The starting design is a 113-residue nanobody set against the N-terminal domain of a type I restriction enzyme R protein (HSDR_N) from Ekhidna. Nothing here has been assayed: every structure and every effect on binding is a model's prediction.

The target sequence is: MHPLKLPEFDYQVEGNNIFCQVRKKWVVLTPEEWVRQHFINLLVAHLNYPKGLFKLEHSMRYFKNQKRSDISVLDKGGEMFLLVECKAPNVKLDQKVVNQVSAYNKVLDSQYLAITNGMTHFIWKKEELGFKQIKEFPFYQS

The nanobody starts as: DVQLQASGGGSVQAGGSLRLSCVASQNVVSRYVMGWYRQVPGSQRERVALIFADMAFSAGSVEGRFTISRDNAKNSIYLQMNNLKPEDSAVYYCRAKGRRAYWGQGTQVTVSS

Here is the predicted structure of the unmutated complex.
Amino acid sequence: MHPLKLPEFDYQVEGNNIFCQVRKKWVVLTPEEWVRQHFINLLVAHLNYPKGLFKLEHSMRYFKNQKRSDISVLDKGGEMFLLVECKAPNVKLDQKVVNQVSAYNKVLDSQYLAITNGMTHFIWKKEELGFKQIKEFPFYQS
Amino acid sequence: DVQLQASGGGSVQAGGSLRLSCVASQNVVSRYVMGWYRQVPGSQRERVALIFADMAFSAGSVEGRFTISRDNAKNSIYLQMNNLKPEDSAVYYCRAKGRRAYWGQGTQVTVSS
């Protein structure tokens, strides 16, 4: 398994599967899923994101013929608080990946957007004039 | 066992600045989620800022005013606190989180109007 620049946690792996604490089921362990599970742990264990407000299957509604491995977290009012695009660790995060943020903005109205490959992380905050890149991830409801 | 020594607290007028420092007794700053918390008497301890690798996280109430940083060579983290307000008055605690959490003894910050 690839070492990441995300906090370690006590994951459960059996064969080719990893247990997802928010989906409450075993899912196929791919390099992208490895990043996703580590990022979920960061949000839940360190940033106070409640497991019950995660919507991982939400990303399938964006891309009718293309499944995406997104993390979606709602605020307590049911609006989108954070959307995270997870990539495998060997995927370079460059201008092409940054341009995909524009596609999310046209489809979903989230307070924060993030992109990560588990080694490098980017985050944007929605403001009146569109999304502004920021350096710090928000705590939930801080 | 990890020991954390926090320092840099004191009294300052509103609008002023302070810099808190926290040194760890072991090489944990590069490996653990490091952070600053604060507590006002009668309230629970609240997260102010965290740092891990090249990522920093701040509470909304201090966004743009407080900056967390680290120096791995000195096994230390810092909290630069600018434009201080009376509501920032609290005891500030340093924390290192690996599998378990380790806490420093705290340093008092008092902001007068």

Residues are numbered sequentially along each chain, with no antibody numbering scheme. The binder makes most of its contacts through CDR2. Its Phe52 rests on the target's Leu6 and Pro7, its Met55 on Leu6, Leu42 and His121, and its Phe57 among Leu42, Leu47, Phe137 and Phe139. Binder Ala56 touches target Glu136 and forms a backbone hydrogen bond with Phe137, while binder Ser58 hydrogen-bonds to Glu136. The binder's Leu50 and Ala59 both meet target Phe139, and Leu50 also reaches His46.

Outside CDR2, the binder's Val33 in CDR1 lies against the target's Pro7 and His46. Framework Arg47 hydrogen-bonds to the backbone of target His46 and leans on Phe139, and Arg99 in CDR3 forms a salt bridge with target Asp10. Each step makes one swap in the binder and is compared with the parent sequence, meaning the best design up to that point.

Does Phe57Leu leave predicted binding unchanged? No, it goes down. Phenylalanine spans the target's Leu42, Leu47, Phe137 and Phe139, whereas leucine keeps only Leu47. The binder shifts, and although its Met55 finds target Ile123 and its Arg47 engages His46 further, both Arg47 and Leu50 come away from Phe139, and Val33 leaves His46. Leucine is hydrophobic too, but it seems to lack the broad, flat surface needed to bridge this patch. Phe57 stays.

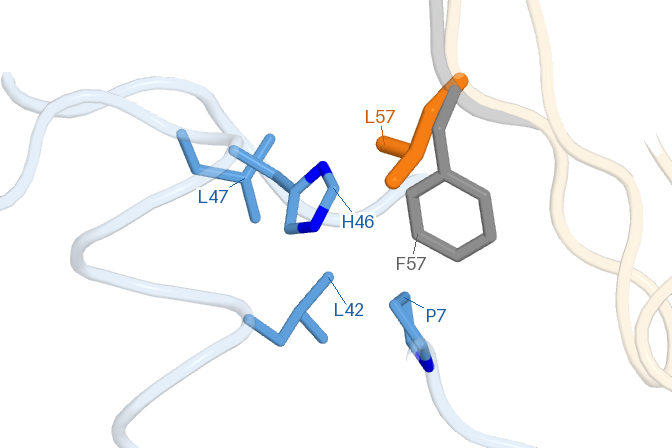
Phe57Leu near target Pro7, Leu42, His46 and Leu47, with the old binder laid onto the new pose, the old side chain in gray, the new one in orange and target residues in blue. These views use one predicted model apiece and draw its polar contacts as dashes; some don't hold up in repeat predictions, and the text doesn't count them.

Does Val33Gly compromise binding relative to the parent sequence? Yes, and the predicted loss is large. Valine covers the target's Pro7 and His46; with glycine, the model cannot place the binder with confidence. Removing the side chain probably leaves a gap beside those two rings and may also loosen the binder's backbone.

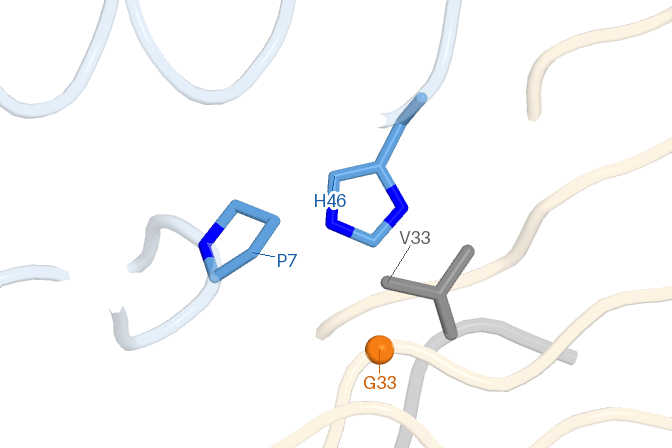
Val33Gly with the target's Pro7 and His46.

True or false: Met55Tyr would favor binding to the target. False; it is predicted to disfavor binding strongly. Methionine's flexible chain lies against the target's Leu6, Leu42 and His121. The tyrosine variant has no reliable pose, so its contacts cannot be read, but a rigid ring tipped with a hydroxyl may be unable to follow the same path.

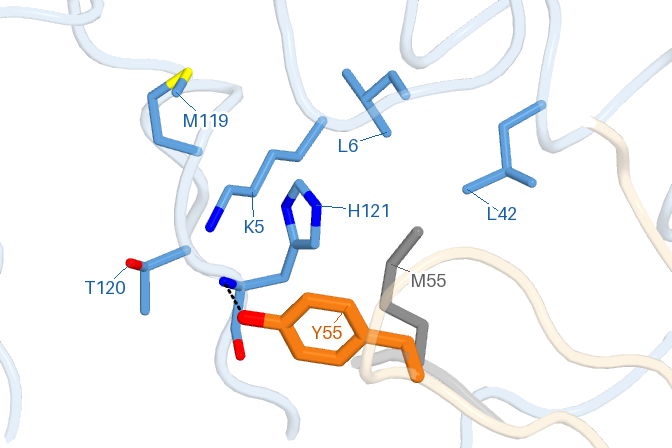
Met55Tyr among the target's Lys5, Leu6, Leu42 and His121.

In terms of binding, is Ala59Gln an improvement or a regression? Neither; it is computed to perform about on par. Glutamine touches the target's Phe139 just as alanine does, and next door the binder's Ser58 loses a backbone hydrogen bond to Glu136. The position evidently tolerates a longer polar chain, perhaps because its tip can face water. With no gain, the parent sequence keeps alanine.

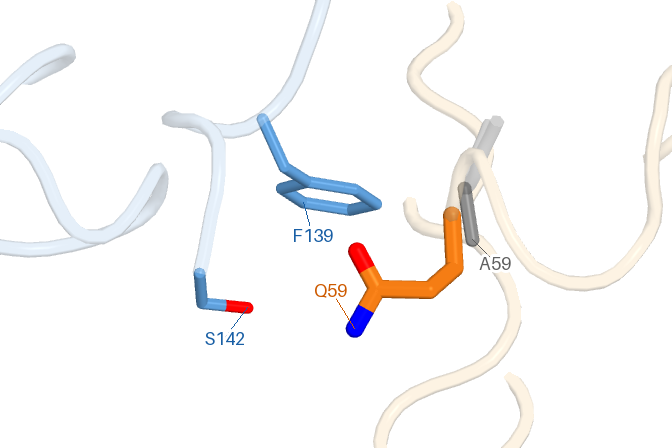
Ala59Gln beside the target's Phe139 and Ser142.

Is this a worse binder after Val33Met? No, it is predicted to bind better. Valine touches the target's Pro7 and His46, while methionine touches only His46. Elsewhere, binder Arg47 gains a hydrogen bond to target Asn48, and binder Met55 loses contact with Leu6. These contacts alone do not explain the gain, though a pliable hydrophobic chain may settle more comfortably against the histidine ring. Val33Met is carried forward into the parent sequence.

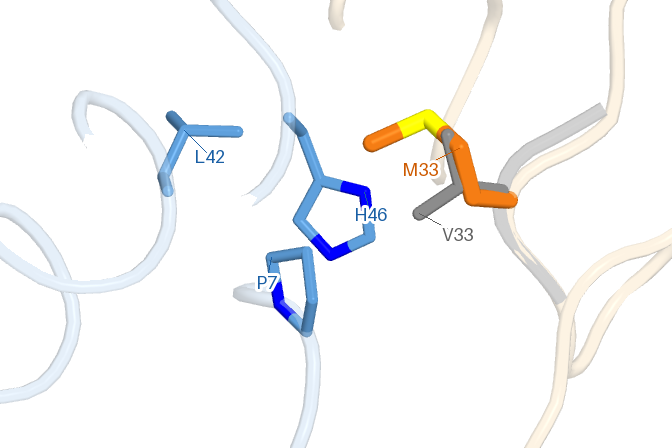
Val33Met with the target's Pro7, Leu42 and His46.

With Ala59Leu, would you call the result a stronger or weaker binder? Weaker, according to the model. Alanine sits against the target's Phe139, but the larger leucine only grazes it, and binder Ala56 loses its contact with Glu136. Since glutamine is tolerated here, length alone is unlikely to be the trouble. Leucine's branched, nonpolar end may be harder to accommodate.

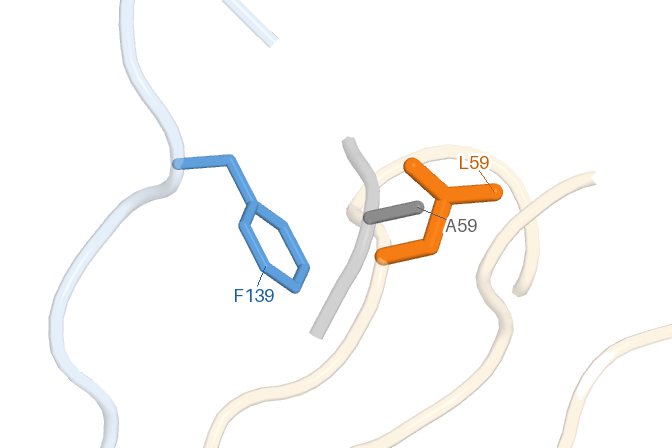
Ala59Leu next to the target's Phe139.

Does Ala59Phe leave binding unchanged? No, predicted binding falls sharply. One might imagine the new ring stacking on the target's Phe139, where alanine offers only a methyl group, yet no dependable complex emerges. Taken with leucine, this suggests that the position has little room for hydrophobic bulk. Ala59 remains.

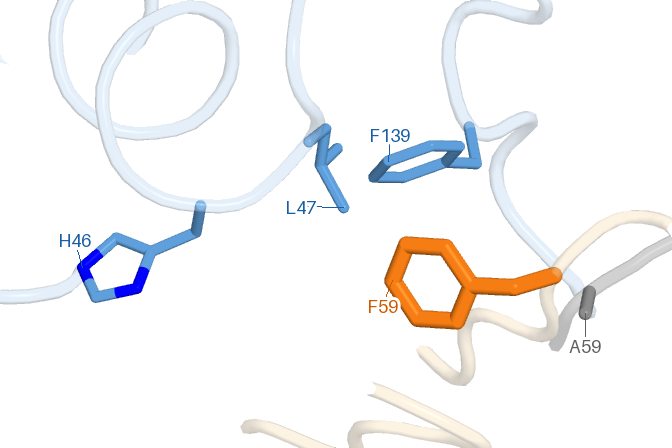
Ala59Phe near the target's His46, Leu47 and Phe139.

Does Phe57Glu compromise binding relative to the parent sequence? Yes, severely, by the model's estimate. The ring that joins the target's Leu42, Leu47, Phe137 and Phe139 gives way to a carboxylate, and the binder's placement becomes uncertain. A charged group pays heavily for leaving water, and these four nonpolar side chains offer nothing in return, which is the likely reason.

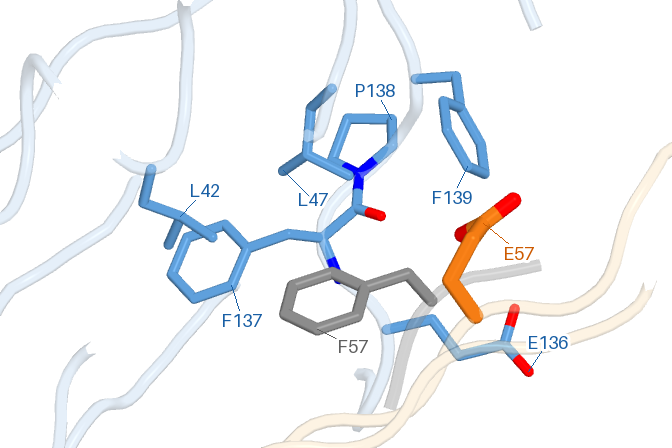
Phe57Glu with the target's Leu42, Leu47, Phe137 and Phe139.

True or false: relative to the parent sequence, Met55Ile would favor binding. False; the expected result is far weaker binding. Methionine here touches the target's Leu42 and His121. Isoleucine keeps His121 but trades Leu42 for Phe137. The two residues are similar in volume and both hydrophobic, so shape is the likely issue: isoleucine branches close to the backbone and has less reach. As with tyrosine, the site appears to prefer a slender chain that bends.

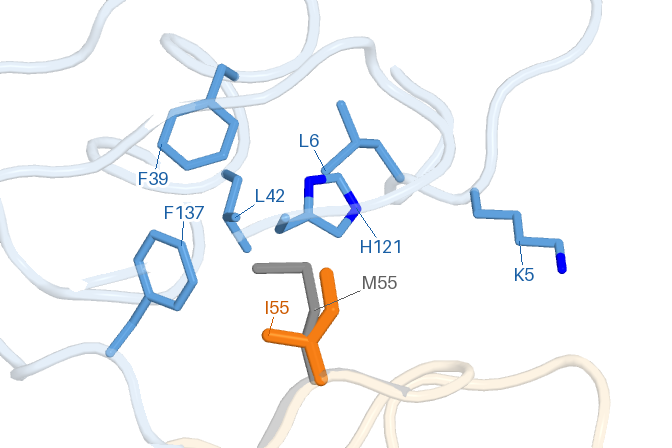
Met55Ile among the target's Leu6, Leu42, His121 and Phe137.

Is the Met33Tyr variant an improvement or a regression? A regression, and a large one in the prediction. Methionine lies against the target's His46, whereas tyrosine leaves the model without a settled pose. Aromatic rings can pair well with histidine, but this one may be too wide and stiff for the available space.

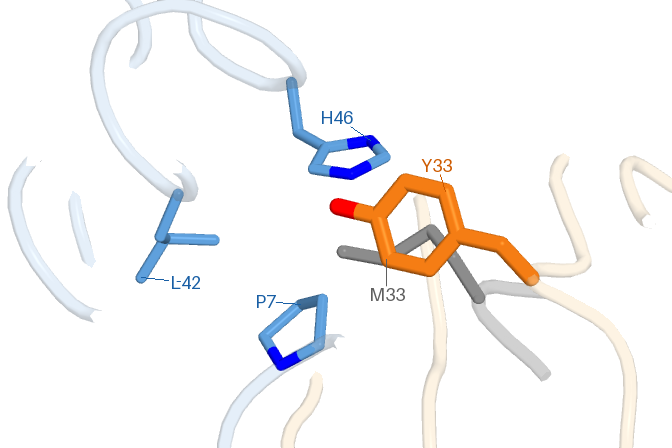
Met33Tyr near the target's Pro7, Leu42 and His46.

Is this a worse binder after Met33Phe? Yes, it is modelled as binding much worse. Phenylalanine keeps methionine's contact with the target's His46 and adds Pro7 and Leu42, so touching more of the target does not guarantee a better fit. The contacts do not account for the drop, though crowding is plausible. Since phenylalanine has no hydroxyl, the ring itself is probably what also counts against tyrosine.

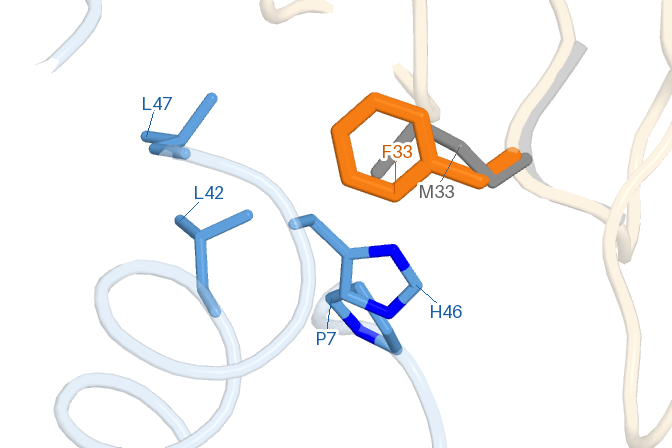
Met33Phe with the target's Pro7, Leu42, His46 and Leu47.

If Ser58Arg is made, is the result a stronger or weaker binder? Stronger, the model predicts. Serine offers the target's Glu136 a hydrogen bond. Arginine lies along that glutamate, forms a salt bridge with it and adds a backbone-to-backbone hydrogen bond with Phe137, while binder Ala56 gives up its contact with Glu136. A long, positive side chain suits an acidic neighbor, and the backbone bond may help fasten CDR2 in place. The parent sequence now carries both Met33 and Arg58.

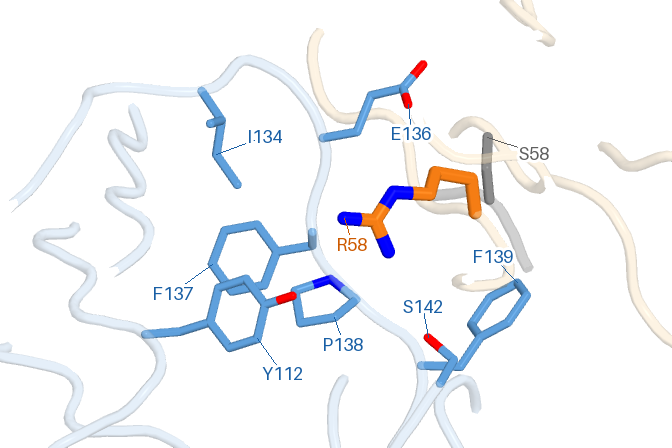
Ser58Arg beside the target's Glu136, Phe137 and Phe139.

Does Phe52Ile leave binding unchanged? No, it drops steeply in the prediction. Phenylalanine rests on the target's Leu6 and Pro7. Isoleucine keeps both and adds Lys5, which binder Ala53 now touches as well, so no lost partner explains the result. Aromatic faces often pack well against proline, and a branched aliphatic chain may be a poor substitute for that fit.

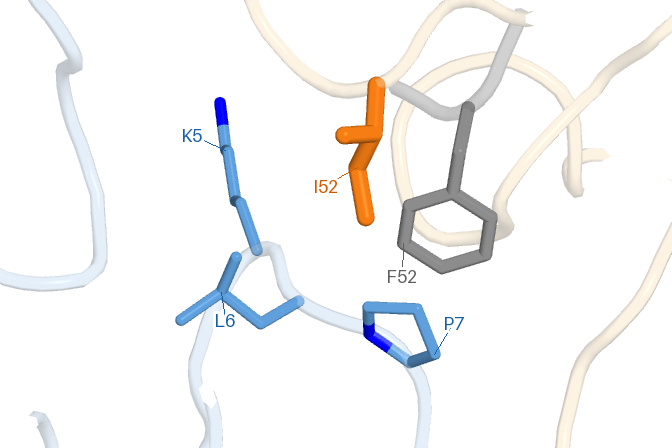
Phe52Ile with the target's Lys5, Leu6 and Pro7.

Does Met33Gln compromise binding relative to the parent sequence? Yes, the computed penalty is heavy. Methionine's contact with the target's His46 gives way to a complex the model cannot confidently arrange. Glutamine is about as long and flexible as methionine but ends in a polar amide, which suggests that this position needs nonpolar character as well as the right dimensions.

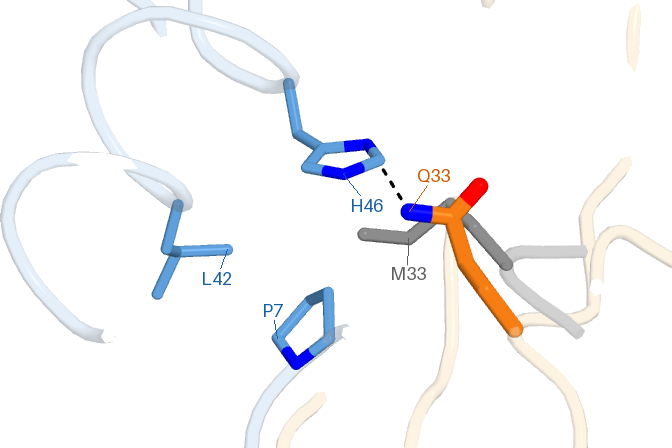
Met33Gln near the target's Pro7, Leu42 and His46.

True or false: Phe52Trp would favor binding to the target. False; it is expected to disfavor binding by a wide margin. Tryptophan retains phenylalanine's contacts with the target's Leu6 and Pro7 and reaches Lys5, but binder Arg58 loses its backbone hydrogen bond to Phe137. The larger ring may nudge CDR2 out of alignment. Aromaticity alone is apparently not enough, and Phe52 is kept.

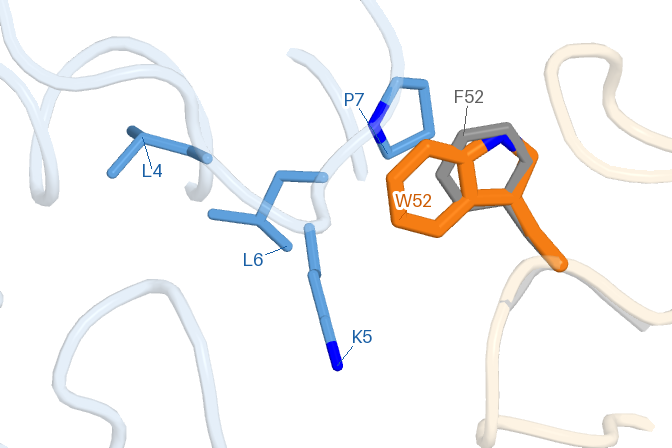
Phe52Trp with the target's Leu4, Lys5, Leu6 and Pro7.

In terms of binding, is Arg58Glu an improvement or a regression? A major regression, as predicted. Glutamate still touches the target's Glu136, but two negative charges now sit together where there was a salt bridge, and the backbone bond to Phe137 is gone. Binder Leu50 gains contact with His46, while Met55 leaves Leu42 and framework Glu63 loses a salt bridge with target Lys125. The order at this position, arginine ahead of serine and glutamate well behind arginine, points to charge as a main influence.

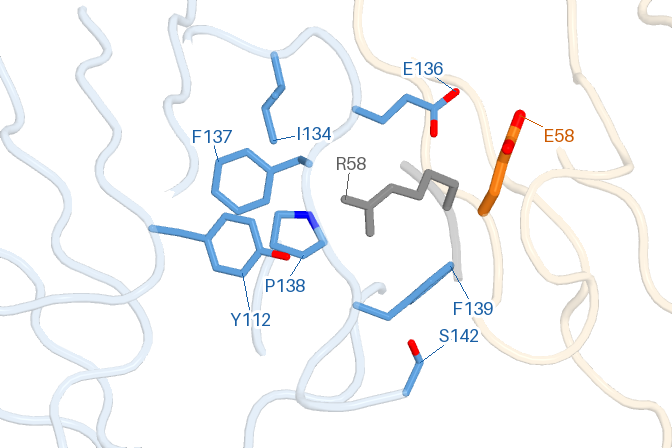
Arg58Glu beside the target's Glu136, Phe137 and Phe139.

Is this a worse binder after Phe57Asp? Yes, it is predicted to bind far worse. No trustworthy pose remains once the ring is taken from among the target's Leu42, Leu47, Phe137 and Phe139. Aspartate probably shares glutamate's difficulty of bringing charge to an oily patch, and being shorter, it could cover even less of it.

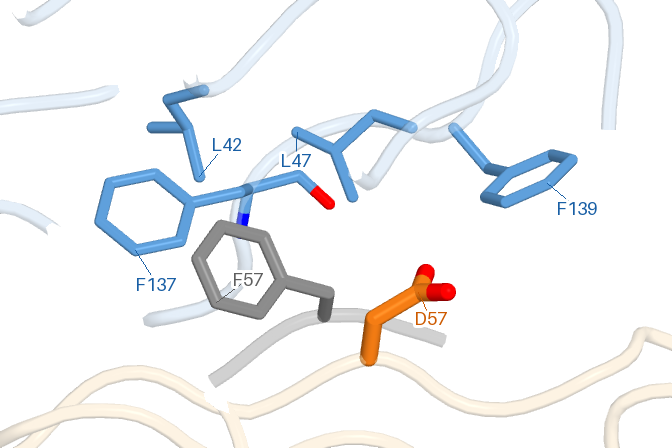
Phe57Asp with the target's Leu42, Leu47, Phe137 and Phe139.

With Phe57Ile, would you call the result a stronger or weaker binder? Much weaker, in the model. Isoleucine holds on to the target's Leu47, Phe137 and Phe139 but misses Leu42, and the binder shifts. Its Phe52 moves from Pro7 onto Leu42 and His121, its Met33 picks up Pro7, its Met55 leaves Leu42, and its Arg58 loses the backbone bond to Phe137. Like leucine, isoleucine seems unable to hold the interface in the arrangement that phenylalanine supports, so the swap is dropped.

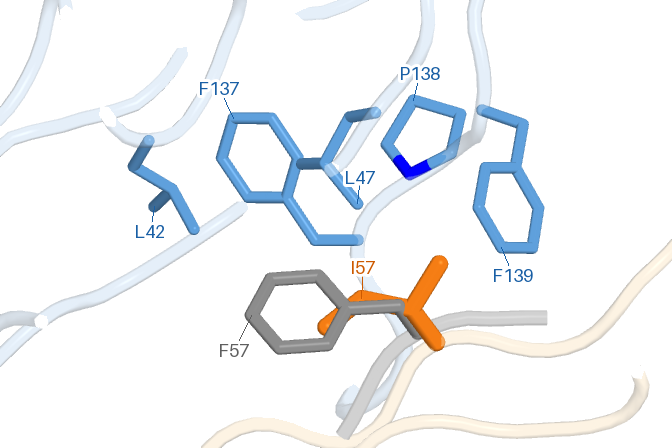
Phe57Ile among the target's Leu42, Leu47, Phe137 and Phe139.

The best design overall carries Val33Met/Ser58Arg. It is predicted to bind far better than the starting nanobody, although confidence in its modelled interface is only moderate.

Its sequence is: DVQLQASGGGSVQAGGSLRLSCVASQNVVSRYMMGWYRQVPGSQRERVALIFADMAFRAGSVEGRFTISRDNAKNSIYLQMNNLKPEDSAVYYCRAKGRRAYWGQGTQVTVSS

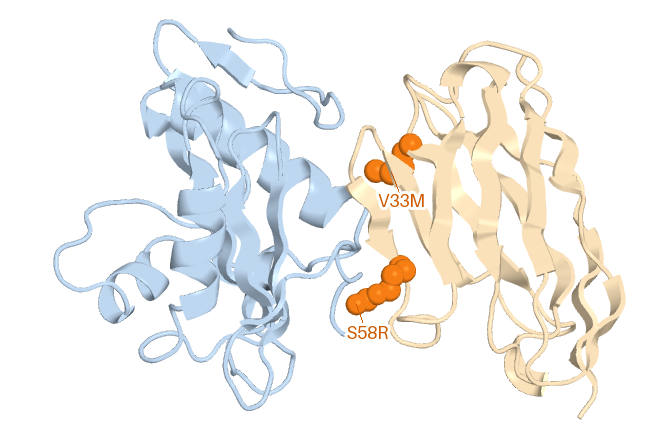
The whole final complex, with the target in pale blue, the binder in pale orange and the side chains that differ from the start as orange spheres.

So what does this target want from a binder? The predictions favor a closely fitted hydrophobic center, supplied mostly by CDR2. That means phenylalanine at binder position 57 to span the target's Leu42, Leu47, Phe137 and Phe139, phenylalanine at 52 against Leu6 and Pro7, and a flexible methionine at 55 against Leu6, Leu42 and His121. At 33, facing His46, they favor a nonpolar side chain without a ring, with methionine ahead of valine. At 58 they favor arginine, which pairs with the target's Glu136 while its backbone bonds to Phe137, and at 59 alanine or glutamine serves about equally. The binder's Arg47, Leu50, Ala56 and Glu63 also contact the target in the final model, but their preferences are untested.

The same predictions argue against negative charge at 57 or 58, bulky hydrophobes at 59, and glycine, glutamine or aromatic rings at 33. They also warn against treating hydrophobic residues as interchangeable: leucine or isoleucine at 57, isoleucine or tryptophan at 52, and isoleucine or tyrosine at 55 all lower expected binding, even where the new side chain touches more of the target.